Biochemist: A tryptophan sits on a strand in this site, with leucine, valine and methionine nearby and charged residues around them. The target is a cyanobacterial HTH crp-type domain-containing protein, and the binder is a 67-residue minibinder.

Target: MIYLETTTSRVYKRREMLPRRDSFIWKIESGVVRSLTWTEDGQVICSGLWANGDVIGSELTNLRPYEMECLTDVQLTDVPRSQWGDYVDEIIRHSQTKEFLLKISHCRAKDDALRQLLGWLTYRFGEDDRHGRLIGLQLTHQELADLIGSTRVTVTRIINDLEKVGFISRKGRKLLFLAESADQWHYEI

Starting binder: MEFDLEDFIKRLRASGQLRPMRLFFKRIATAHERGYPLEDAQTALEKELYEYLKENKDFENIEKYFY

Predicted structure:
Amino acid sequence: MIYLETTTSRVYKRREMLPRRDSFIWKIESGVVRSLTWTEDGQVICSGLWANGDVIGSELTNLRPYEMECLTDVQLTDVPRSQWGDYVDEIIRHSQTKEFLLKISHCRAKDDALRQLLGWLTYRFGEDDRHGRLIGLQLTHQELADLIGSTRVTVTRIINDLEKVGFISRKGRKLLFLAESADQWHYEI
Amino acid sequence: MEFDLEDFIKRLRASGQLRPMRLFFKRIATAHERGYPLEDAQTALEKELYEYLKENKDFENIEKYFY
Repeated sequence: MIYLETTTSRVYKRREMLPRRDSFIWKIESGVVRSLTWTEDGQVICSGLWANGDVIGSELTNLRPYEMECLTDVQLTDVPRSQWGDYVDEIIRHSQTKEFLLKISHCRAKDDALRQLLGWLTYRFGEDDRHGRLIGLQLTHQELADLIGSTRVTVTRIINDLEKVGFISRKGRKLLFLAESADQWHYEI
Repeated sequence: MEFDLEDFIKRLRASGQLRPMRLFFKRIATAHERGYPLEDAQTALEKELYEYLKENKDFENIEKYFY
């Protein structure tokens, strides 16, 4: 008897933690999840931001501890191990995203790390606006710090500096990546 | 063996563990809300909090101590 597992849709609310599951990963249909670990001395590290089209799950990492926090309401589809071959591109992209975030978290100049992160956020979450591209995801300064291996205070200082020079501006609680800055984002630095 | 939440929080702050334990707390709270079985607590601090939360389910008020 061949047992066909149906894909199960699941909904989690903002601030909820996804359970760790063996033999499954999830495809994100909507919303944003961040993956987290921490060092023995309590430094929290964000190892990824995951959204529509990405796969996530404890089967994709050997990190311990490992937590997955919903930054928004999230809709997920279960992907059992028997179906992972259909998601090879998504699994590869998952690895590539972790490599990018690892690289920028090791930048000594945290202003450079944050610029690269903001460029990536614009690429991943950007929406067209009259004056540039609006980053459609609201991240706190602490959440940004966890992504680049910095502190909330340092991120606050850099954000204020970037706003003063016209690299970004604020639109409500979101960051607007100005059109001039989008050209700079395409440079290799 | 009396657990004192305020003292526990002070110990977390002194050791730099407040943020990780907040995340652990949130996983317990999510599991409780959803009716999931809880995974084993791994560290001594996690075990202390887990034992307290087995008997104390006012998660909304308890969460405030982590901020």

How do they meet?

Structural biologist: Every structure and binding effect here is computed, not measured. The binder's second helix lies across target M17, L36, W38 and V44, and the following loop reaches target Y12, P19 and R20. Each mutant is compared with its parent, the best design so far.

Biochemist: What does S15D+R19L+P20F+R34H do to the strength of the complex?

Structural biologist: It is predicted to weaken it greatly, leaving no reliable pose. In the parent's second helix, R19 pairs with target D146, P20 rests on target W38, and R34 pairs with target E16. Three contact positions change together, so none can be singled out.

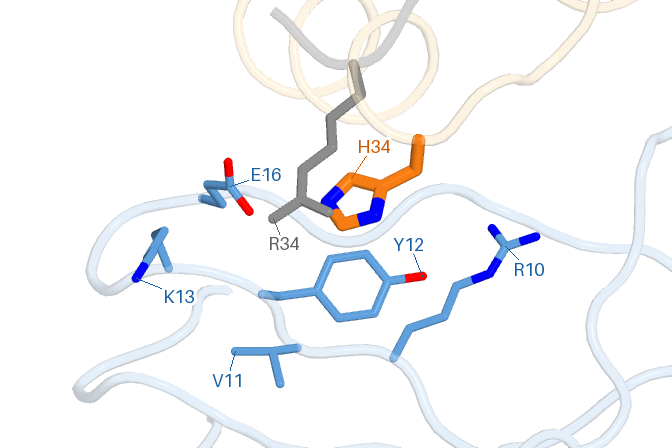
R34H near target V11, Y12 and E16, with the old side chain gray, the new one orange and target residues blue. Here and below, any dashes link polar atoms that lie close in one sampled model; the text goes by what most predictions agree on, which may be fewer bonds.

Biochemist: Verdict on G16L+K26F+R34K+Y36W?

Structural biologist: Highly detrimental in the prediction, with no settled placement. Phenylalanine cannot keep binder K26's salt bridge to target E69, and tryptophan lacks the hydroxyl of binder Y36, the loop residue that hydrogen-bonds to target Y12. Either might matter.

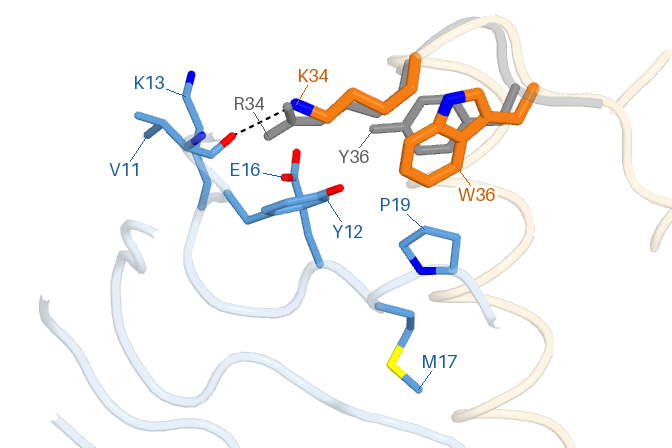
R34K and Y36W with target Y12, E16 and P19.

Biochemist: Is R19Q+L23V+R34M predicted to bind more strongly?

Structural biologist: No, far more weakly, and its pose is uncertain. Both arginines lose the charge behind their salt bridges. Binder L23, mid-helix, covers target M17, L36, W38 and V44, and valine may be too short for that job.

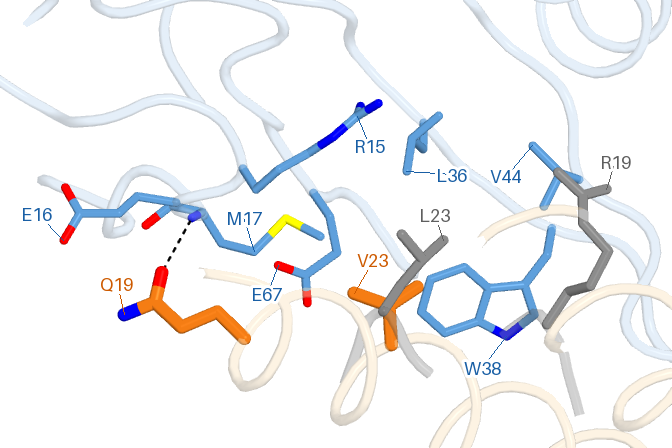
L23V and R19Q with target M17, L36, W38 and V44.

Biochemist: How does Q17K+R19M+L23F+Y36D affect the complex?

Structural biologist: It weakens it in the model. Binder K17 trades a backbone hydrogen bond for a salt bridge with target E40, and F23 keeps leucine's partners. But binder M19 loses target D146 and Q142, and D36 loses target Y12 and P19. Those losses at both ends of the interface probably outweigh any gain.

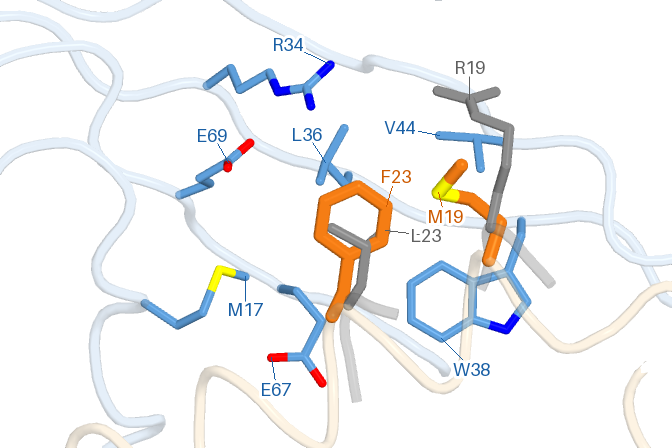
L23F and R19M with target M17, L36, W38 and V44.

Biochemist: Your verdict on S15I+K26R+R34F+E39R?

Structural biologist: Detrimental, as computed. Binder R26 keeps the bridge to target E69 but approaches the positive target R15. Binder F34 packs on target Y12 and E16 without arginine's polar bonds. In the binder's loop, E39R replaces a salt bridge to target R20 with a glancing contact between like charges. Poorer charge matching is a plausible cause.

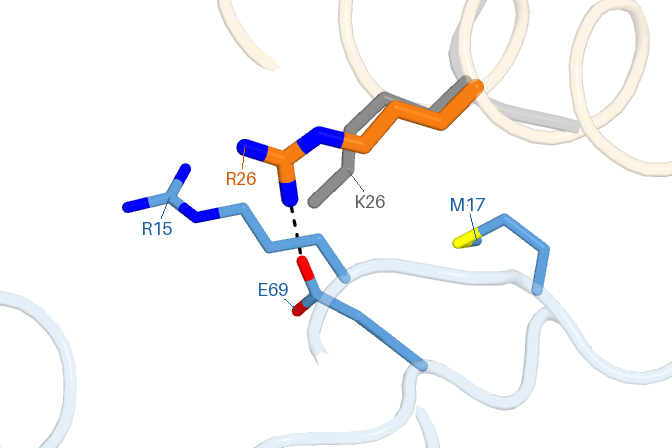
K26R with target R15, M17 and E69.

Biochemist: Should Q17N+T30P+Y36I+E46A bind more strongly?

Structural biologist: No, it is expected to be far weaker, with no dependable pose. Binder T30 packs on target E16 and M17 and hydrogen-bonds to the M17 backbone. Proline removes its hydroxyl and tends to kink a helix, making it a suspect, though the hydrogen-bonding Q17 and Y36 are replaced too.

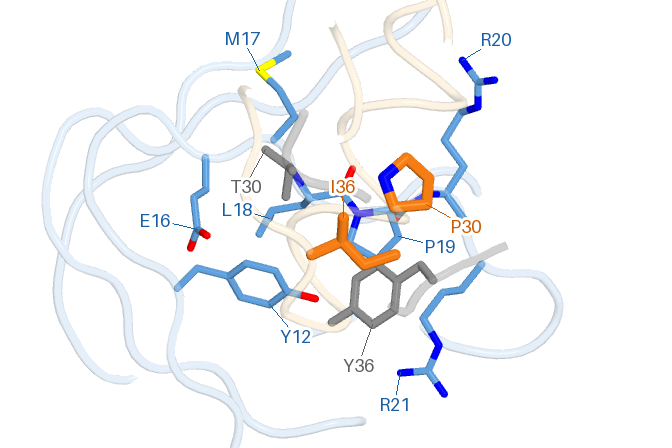
Y36I and T30P, laid onto the parent's pose, with target Y12, E16, M17 and P19.

Biochemist: What does S15K+R34H+Y36E do to binding?

Structural biologist: It is predicted to strengthen it, so this becomes the parent. Binder H34 still packs on target Y12 and meets target E16 with a hydrogen bond instead of a salt bridge. Binder E36 preserves tyrosine's hydrogen bond to target Y12 and packing on P19, and binder T30 now touches Y12 too. K15, in the first helix, only grazes the target. A snugger fit around Y12 may explain it, but R34H also appeared in a much weaker mutant, so context matters.

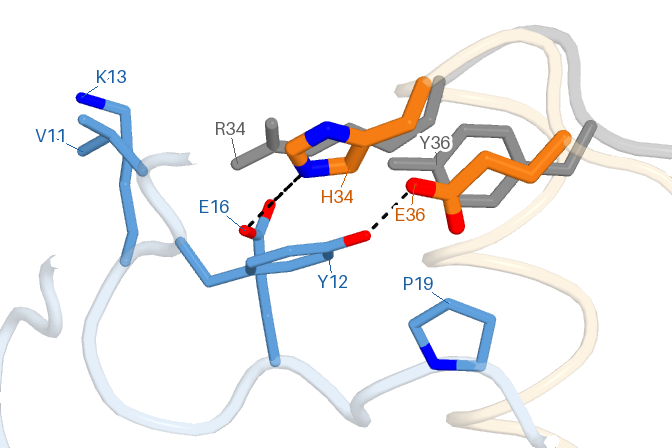
R34H and Y36E with target Y12, E16 and P19.

Biochemist: And the verdict on K26F+R27W+E39G?

Structural biologist: Detrimental, by prediction. Binder K26 and R27 pair with the strand glutamates, target E69 and E67. The aromatic replacements keep only contact with target M17, while glycine abandons target R20. Hydrophobic bulk seems a poor substitute for those salt bridges.

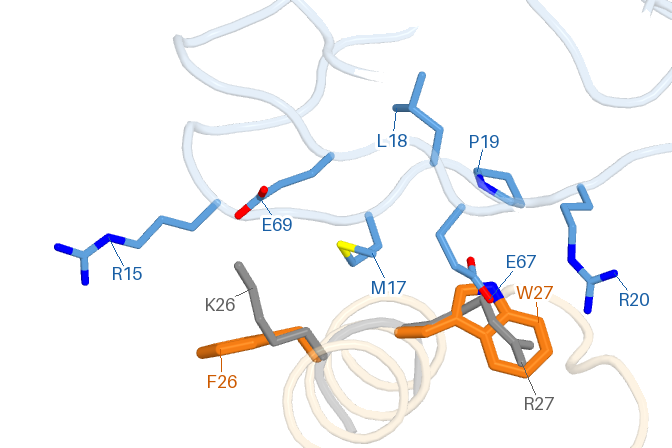
R27W and K26F with target M17, E67 and E69.

Biochemist: Is K15E+R19A+E33L+E39D expected to bind more tightly?

Structural biologist: No, it appears weaker. Alanine loses binder R19's bridge to target D146 and most of its packing. Binder D39 keeps its charge but loses target R20, perhaps because aspartate is shorter. Binder positions 15 and 33 remain marginal contacts.

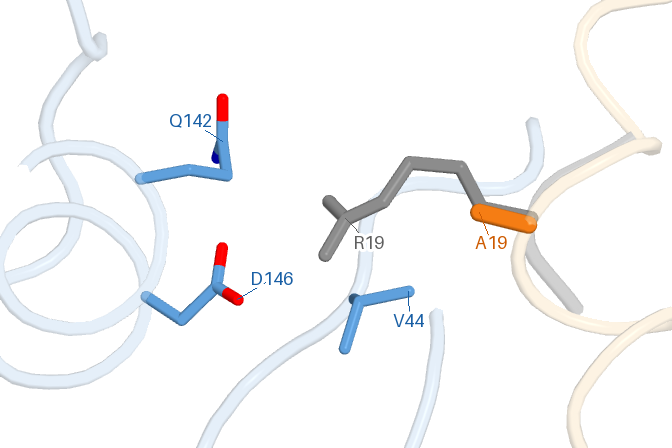
R19A with target V44, Q142 and D146.

Biochemist: What happens to the complex with L23M+K26Y+R27D+E39D?

Structural biologist: It weakens sharply in the model, and no trustworthy pose emerges. Tyrosine removes the positive partner of target E69, and binder D27 would face target E67 with the same charge. Repulsion is plausible, though the other swaps may contribute.

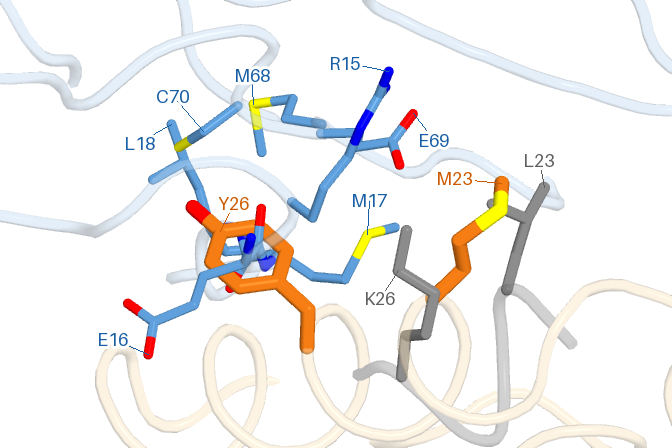
L23M and K26Y, laid onto the parent's pose, with target R15, M17 and E69.

Biochemist: How do you judge L23F+E33K+E39Q+Q42D?

Structural biologist: Beneficial in the prediction, and all four swaps carry forward. Binder F23 keeps target M17, L36 and W38 and also reaches V44, E67 and E69. Binder K33 turns a glancing contact between two acids into a salt bridge with target E16. In the loop, binder Q39 gives up its bridge to target R20 but bonds to that residue's backbone and packs on target P19. Binder D42, at a previously idle position, takes over the bridge and touches target R64 and P65. The credit can't be divided, and L23F was also in a weaker mutant.

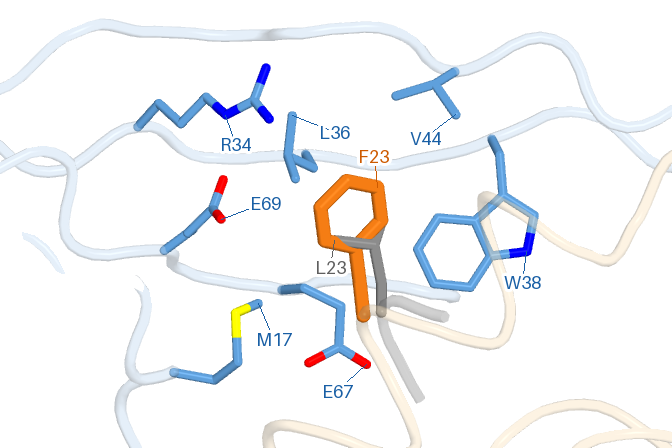
L23F with target M17, L36, W38, V44, E67 and E69.

Biochemist: Does L12A+K26R+Y65K bind more strongly in the model?

Structural biologist: No, it appears comparable, and the parent stays. Binder positions 12 and 65, in the first and fourth helices, make no lasting target contact either way. R26 retains lysine's bridge to target E69 and bond to the target R15 backbone, despite nearing R15's charge. Either base seems tolerable in this setting.

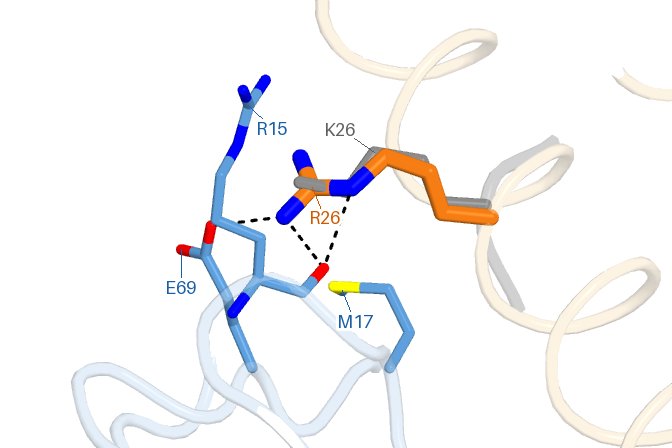
K26R with target R15, M17 and E69.

Biochemist: What does F23L+K33N+E36A+Q39M do to the complex?

Structural biologist: It weakens it, as modelled. Leucine keeps the hydrophobic partners but no longer reaches target E67 and E69. Binder N33, A36 and M39 all disengage, giving up polar bonds to target E16, Y12 and R20, respectively. That suggests these contacts matter collectively.

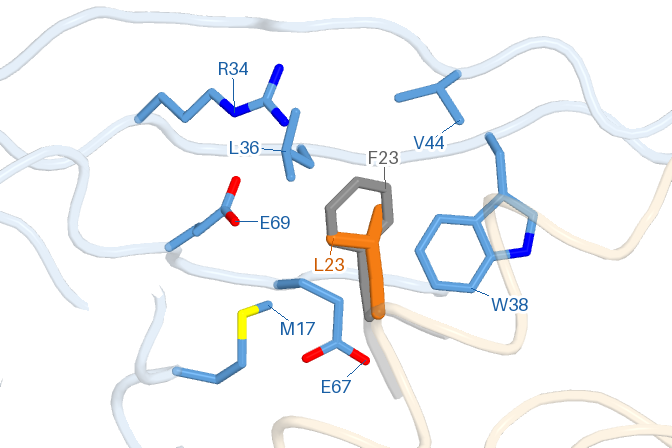
F23L with target M17, W38, E67 and E69.

Biochemist: Verdict on K15F+Q17N+E36R+T43V?

Structural biologist: Very detrimental, as predicted, without a credible pose. The parent's Q17, early in the second helix, hydrogen-bonds to target W38 and the backbone of target T39 and E40, and asparagine may fall short. E36R also reverses the charge beside target Y12. The cause remains unresolved.

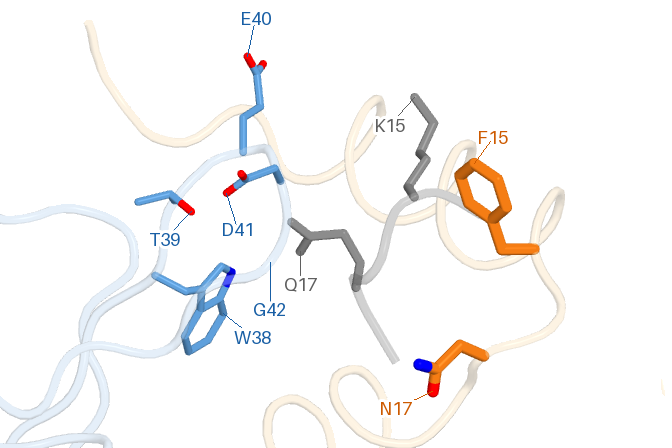
Q17N and K15F, laid onto the parent's pose, with target W38, T39, E40 and D41.

Biochemist: Is R19E+F24M+E36T+E46D predicted to hold more tightly?

Structural biologist: No, much more weakly. Binder E19 loses steady contact, presumably repelled by target D146, and T36 lets go of target Y12 and P19. Binder D46, in the third helix, gains a bridge to target R20, apparently too little to compensate.

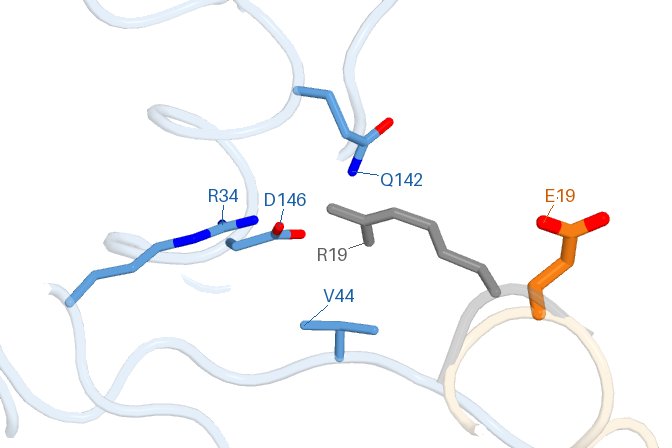
R19E with target V44, Q142 and D146.

Biochemist: How does F24N+T30L+D42L change binding?

Structural biologist: The model has it much weaker and can't place it reliably. Leucine cannot supply binder T30's hydroxyl near the target M17 backbone, or binder D42's charge for target R20. Binder F24 scarcely contacts the target, though replacing it could disturb the fold.

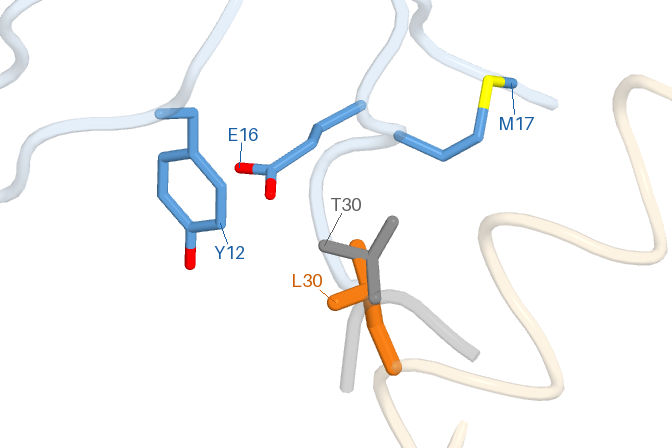
T30L, laid onto the parent's pose, with target Y12, E16 and M17.

Biochemist: Your verdict on Q17L+P20Y+Q39R?

Structural biologist: Strongly detrimental, as computed. Binder L17 trades its hydrogen bonds for packing on target D41. Binder Y20 keeps target W38 and reaches P65 but loses G42 and V44. Binder R39 leaves target P19 and R20 for a bridge to target D22. Binder F23 also loses target V44 and E67, so the larger ring at 20 may be displacing the helix.

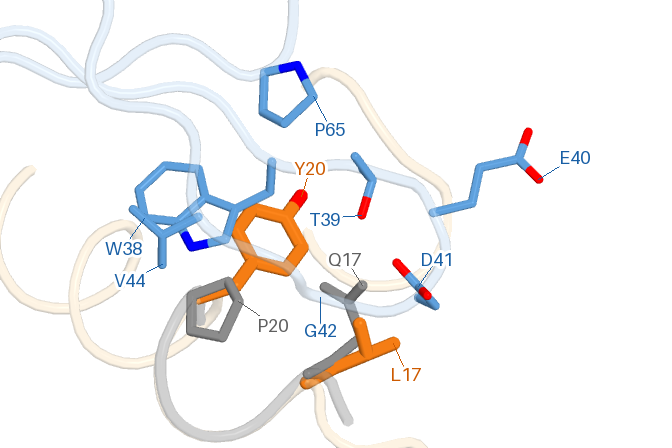
Q17L and P20Y with target W38, D41, G42, V44 and P65.

Biochemist: Which design comes out best overall?

Structural biologist: The one combining S15K+R34H+Y36E with L23F+E33K+E39Q+Q42D. It is predicted to bind far better than the start, with a confidently modelled interface.

Final binder: MEFDLEDFIKRLRAKGQLRPMRFFFKRIATAHKHGEPLQDADTALEKELYEYLKENKDFENIEKYFY

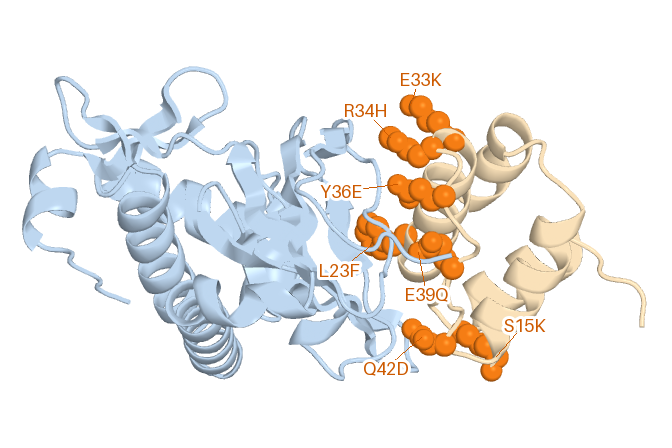
The whole final complex, with the target pale blue, the binder pale orange and side chains that differ from the start as orange spheres.

Biochemist: So what does this target want from a binder?

Structural biologist: The predictions favor a helix with a compact P20 and a broad F23 over the hydrophobic patch of target M17, L36, W38 and V44. Around that, they favor positive side chains at binder 19, 26, 27 and 33, facing target D146, E69, E67 and E16. Hydrogen bonds come from binder Q17 at the target W38 to E40 stretch, T30 at the target M17 backbone, H34 at target E16 and E36 at target Y12. Binder Q39 and D42 engage the backbone and the charge of target R20.

Since swaps always came in groups, these preferences are inferences. The predictions argue against replacing binder R19 or T30, putting aromatics at binder 20, 26 or 27, shortening the side chain at 36, and setting acids opposite the target's acids.